# An antibody Fv against a DUF5615 domain-containing protein

The starting design is an antibody Fv that sits across a helix and neighbouring strands of a DUF5615 domain-containing protein. All structures and binding effects described here are computed, not measured.

Target sequence: MKVKFLVDECTGKRLSNLLNVAGYDTIFVGDWKPSAPDDEVLDKANIEGRVLITDDKDFGELVFRLEKPSSGVILIRTSTTNSAIRMHLLETLLKSTNVYKKFIVLKDKVFKIRDA

Starting design: VH: QVQLVQSGAEVKKPGSSVKVSCKASGGTSSYLFISWVRQAPGQGLEWMGRITEFLDSENYAQKFQGRVTITADESTSTAYMELSSLRSEDTAVYYCASADRSRGQRPDDFGIWGQGTMVTVSS VL: DIQMTQSPSSLSASVGDRVTITCRASQGISSYLAWYQQKPGKAPKLLIYDASTLHTGVPSRFSGSGSGTDFTFTISSLQPEDIATYYCQQGGSIAVTFGGGTKVEIK

Numbering is sequential along each chain. Heavy F54 and L55, in CDR-H2, cover a hydrophobic patch around target F64 and F103. CDR-H3 and CDR-L3 meet target R65 on the helix, while heavy R50 pairs with target E61.

## The heavy-chain loops and their neighbours

What does heavy R106Q do in CDR-H3? It is predicted to be harmful. Arginine lies against target L66 and E67, whereas glutamine keeps only L66. Despite new contacts elsewhere, a shorter, neutral side chain seems less suited to this acidic neighbour.

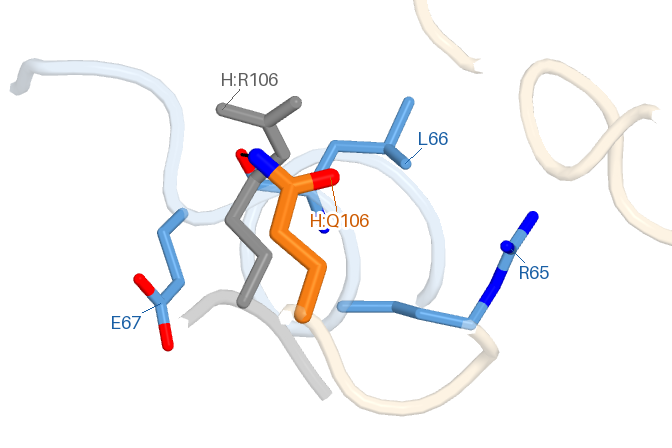
Heavy R106Q is shown near target R65, L66 and E67, with the old side chain gray, the new one orange and target residues blue. Each close-up shows one of several predicted models, with close polar atoms joined by dashes; only those that persist from model to model count as bonds in the text.

How does heavy F33L+L55Q+R106K with light Y32N fare? This variant is expected to be a much weaker binder. The original residues pack against target F64, F103 and L66, among others. No reliable pose emerges, so the loss of hydrophobic surface is only a plausible cause.

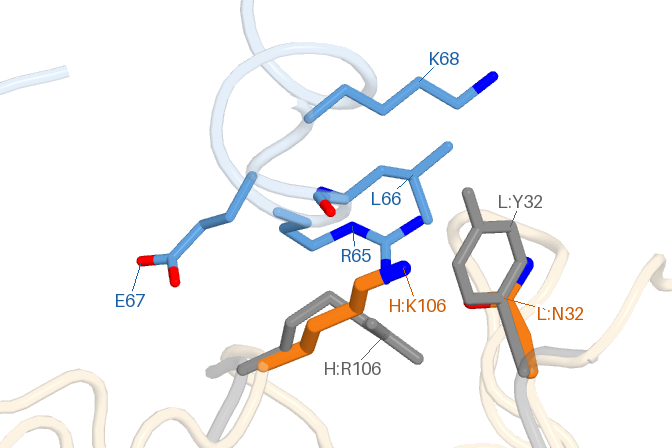
Heavy R106K and light Y32N are overlaid on the earlier pose beside target R65, L66, E67 and K68.

What follows from heavy Y31W+F54T+L55F with light G91S? The combination is predicted to be harmful. Heavy W31 and F55 spread over the hydrophobic patch, but T54 gives up phenylalanine's contacts with target F64, F103, I113 and R114. Light S91 also loses the backbone hydrogen bond to target R65. Added aromatic bulk apparently fails to compensate.

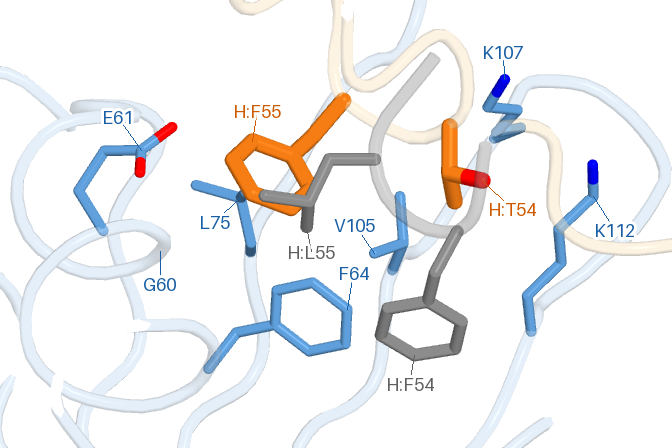
Heavy L55F and F54T are shown with target E61, F64, L75, V105, K107 and K112.

How does heavy S57D affect CDR-H2? A weaker binder is expected. Serine's hydrogen bond to target E61 gives way to a salt bridge with target K57, and heavy R50 loses its pairing with E61. A carboxylate probably sits poorly so near that glutamate.

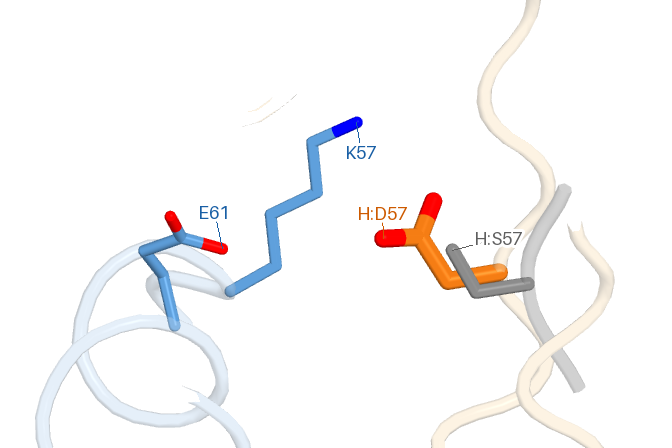
Heavy S57D is shown with target K57 and E61.

What about heavy R50K+R106G+P107S with light S93T? Together they are predicted to be harmful. Heavy K50 preserves the salt bridge to target E61, but G106 has no side chain to cover target L66, and light T93 only grazes target R65. Heavy S107 gains a backbone bond to target F64 while L55 loses contact with it. Poorer packing may outweigh the new bonds.

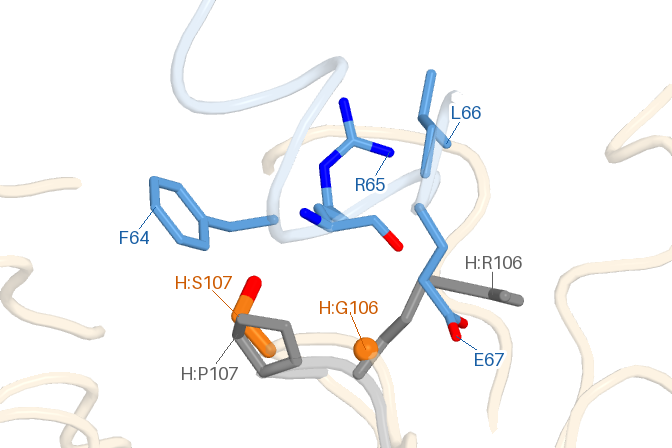
Heavy R106G and P107S are shown along target F64, R65, L66 and E67.

## CDR-L3 and the target helix

What happens with light G92Y+I94L? The pair is predicted to be helpful and becomes the current lead. Where glycine hardly reaches the helix, tyrosine packs against target L66 and makes a backbone hydrogen bond to target R65. Leucine extends position 94's contact from target D58 to E61 and L62. Fuller coverage of the helix likely helps, though neither mutation is tested alone.

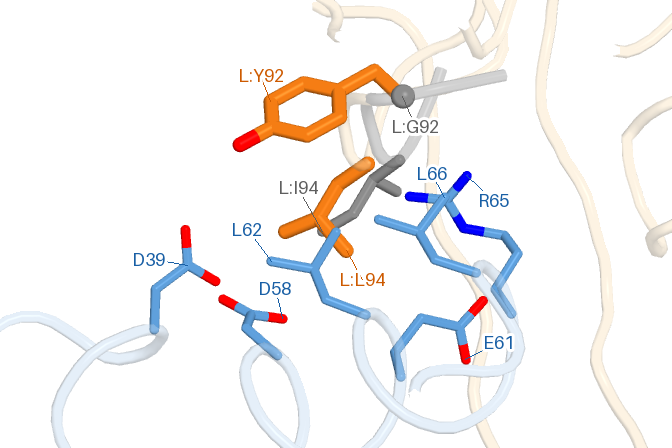
Light I94L and G92Y are shown with target D58, E61, L62, R65 and L66.

How does light L94E compare with the current lead? It is expected to be a far weaker binder. Glutamate abandons target L62 and puts negative charge beside target D58 and E61, while heavy R50 loses its bridge to E61. Repulsion is the likely explanation.

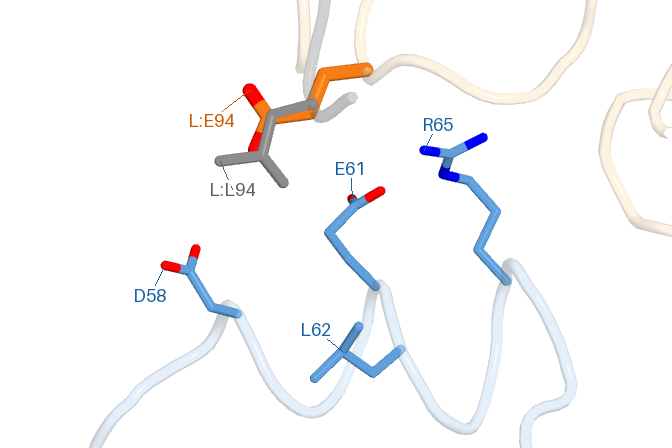
Light L94E is shown with target D58, E61, L62 and R65.

What comes of heavy F33Y+N59Q+D108S with light S93R? The prediction is a weaker binder. Heavy Q59 gains a hydrogen bond to target D58, and light R93 retains the backbone bond to target R65. However, heavy Y33 no longer rests against R65, and S108 cannot form aspartate's salt bridge to it. A looser hold on this arginine may be responsible.

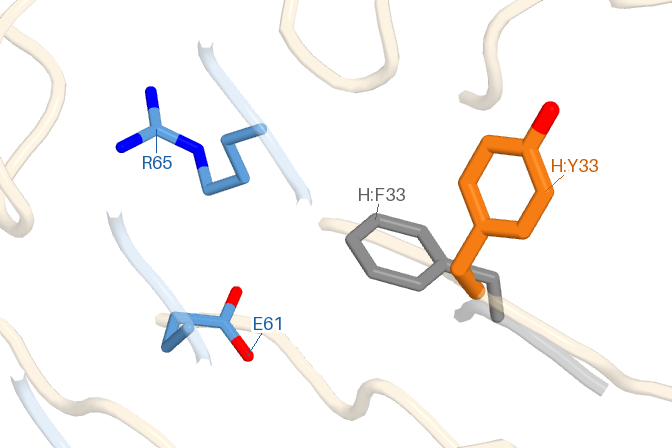
Heavy F33Y is shown near target E61 and R65.

What is the effect of light Y92F+S93E? It is predicted to be harmful. Light E93 keeps the backbone bond to target R65, but F92 only brushes the helix, losing tyrosine's bond to R65 and its packing on target L66. The missing hydroxyl or the added charge could be the cause.

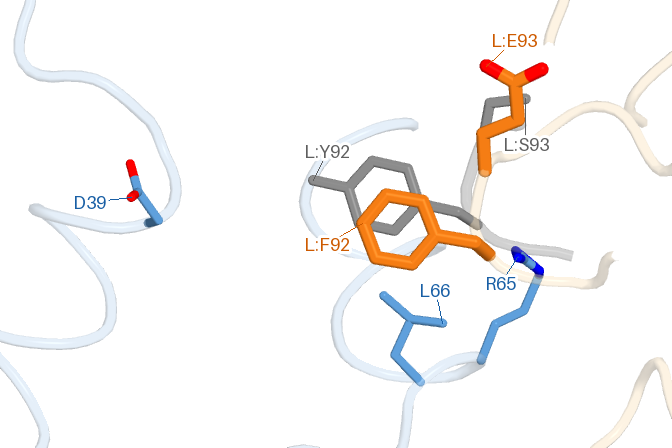
Light Y92F and S93E are shown with target D39, R65 and L66.

## The heavy chain and the target's strand face

How does heavy L55W fare on the hydrophobic patch? The variant is expected to bind more weakly. Tryptophan keeps target F64 and F103 and adds K57, G60, L75 and V105, but heavy R50, T52 and position 55 all lose their interactions with target E61. The large ring may displace its neighbours.

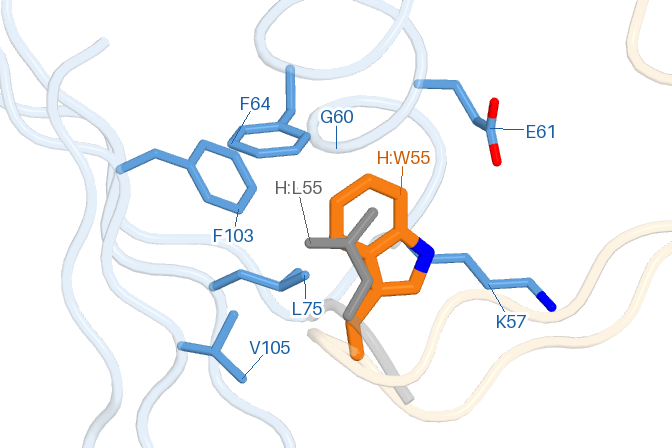
Heavy L55W is shown among target K57, G60, E61, F64, L75, F103 and V105.

What does heavy A99P do at the base of CDR-H3? It is predicted to be helpful and joins the current lead. Neither residue touches the target consistently, and a few contacts elsewhere disappear, so contacts do not explain the gain. Proline might stiffen the loop in a useful shape.

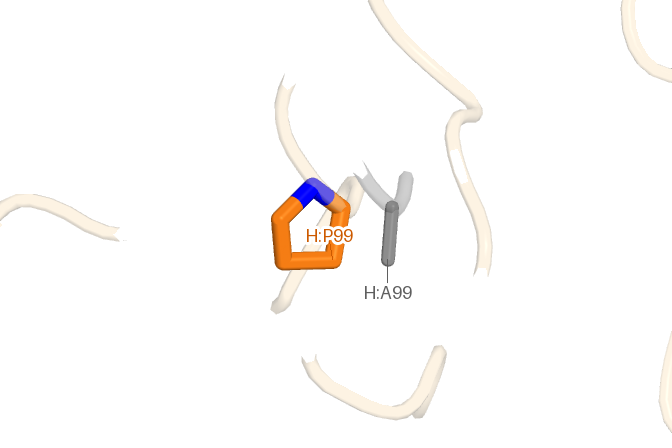
Heavy A99P is shown with no target residue close enough to draw.

What about heavy Y31D in CDR-H1? It is predicted to be harmless but brings no clear gain, so the current lead stays. Tyrosine's packing against target K112 is exchanged for a salt bridge to target R114, and heavy L55 loses a backbone bond to target R77. The gains and losses seem to cancel.

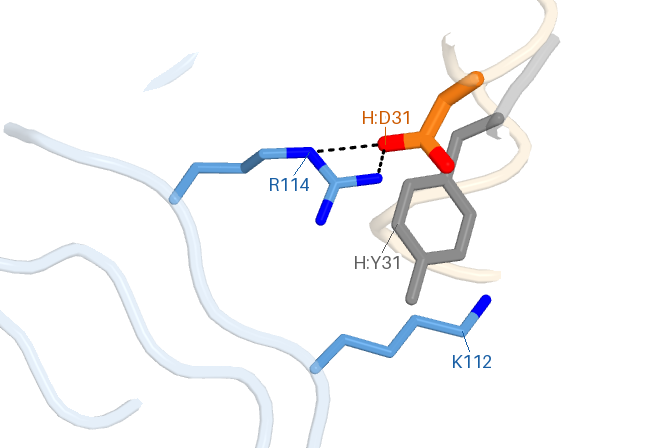
Heavy Y31D is shown with target K112 and R114.

Where does heavy F54T+L55M+R101Y+P107L leave the design? A much weaker binder is expected. These mutations replace both hydrophobic CDR-H2 residues, the arginine paired with target E67 and the proline against target R65. With no dependable pose, the damage cannot be traced to any one of them.

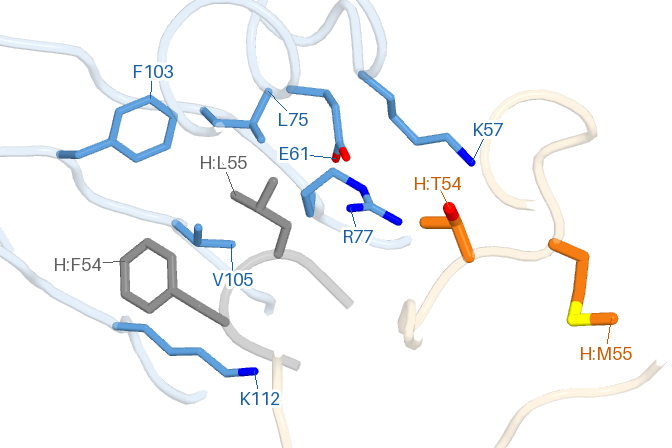
Heavy F54T and L55M are overlaid on the earlier pose near target E61, L75, R77, F103, V105 and K112.

What results from heavy Y31I+L55A+Q105E with light L94W? The set is predicted to be very harmful. Again the placement is uncertain. Heavy A55 could leave the patch underfilled, heavy E105 could repel target E67, and light W94 could crowd the helix, but these remain guesses.

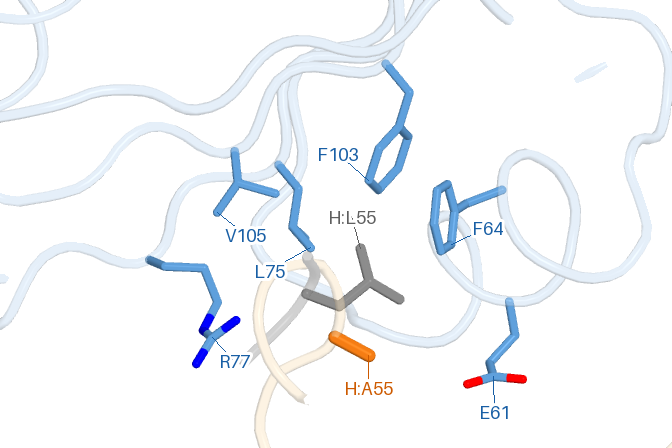
Heavy L55A is shown with target E61, F64, L75, R77, F103 and V105.

How does heavy Y31D+F33D+E53T with light H55N perform? It is expected to be a stronger binder and becomes the current lead. Heavy D31 bridges target K112 and R114, and D33 trades packing on target F64 for a salt bridge to R65. Heavy T53 keeps the backbone bond to target K112, while light position 55 stays out of contact. Heavy framework E74 takes over from D56 in pairing with K112, and heavy R50 loses its bridge to target E61. Better charge matching is a plausible reason, although Y31D alone makes little difference and the other mutations are not separated.

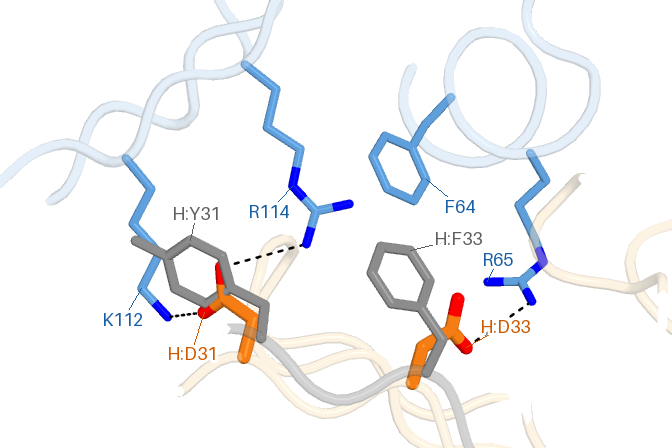
Heavy Y31D and F33D are shown with target F64, R65, K112 and R114.

## What this target wants

The best design carries heavy Y31D+F33D+E53T+A99P and light H55N+G92Y+I94L. It is expected to be a much stronger binder than the start, with a confidently modelled interface.

Final design: VH: QVQLVQSGAEVKKPGSSVKVSCKASGGTSSDLDISWVRQAPGQGLEWMGRITTFLDSENYAQKFQGRVTITADESTSTAYMELSSLRSEDTAVYYCASPDRSRGQRPDDFGIWGQGTMVTVSS VL: DIQMTQSPSSLSASVGDRVTITCRASQGISSYLAWYQQKPGKAPKLLIYDASTLNTGVPSRFSGSGSGTDFTFTISSLQPEDIATYYCQQGYSLAVTFGGGTKVEIK

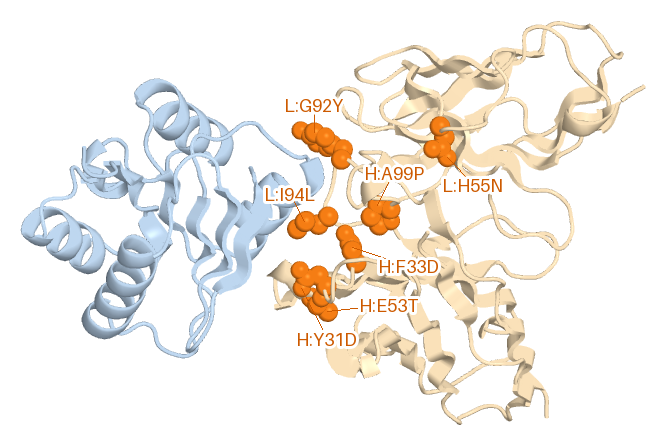
The final complex is shown with the target pale blue, the binder pale orange and the changed side chains as orange spheres.

The predictions favor a hydrophobic core, with phenylalanine at heavy 54 and leucine at heavy 55 over target F64 and F103. Around it they favor complementary charges: aspartates at heavy 33 and 108 for target R65, acids at heavy 31 and 74 for target K112 and R114, and arginines at heavy 101 and 106 for target E67. Along the helix they favor tyrosines at light 32 and 92 against target L66, and leucine at light 94 reaching target L62. Proline is preferred at heavy 99, away from the interface. Several of these preferences rest on combined mutations and are therefore less certain.

The predictions argue against acids at heavy 57 or light 94, near target E61, against tryptophan at heavy 55, and against glutamine at heavy 106. Every trial that replaces heavy F54 or L55 gives a weaker predicted binder, even when the new residue touches more of the target.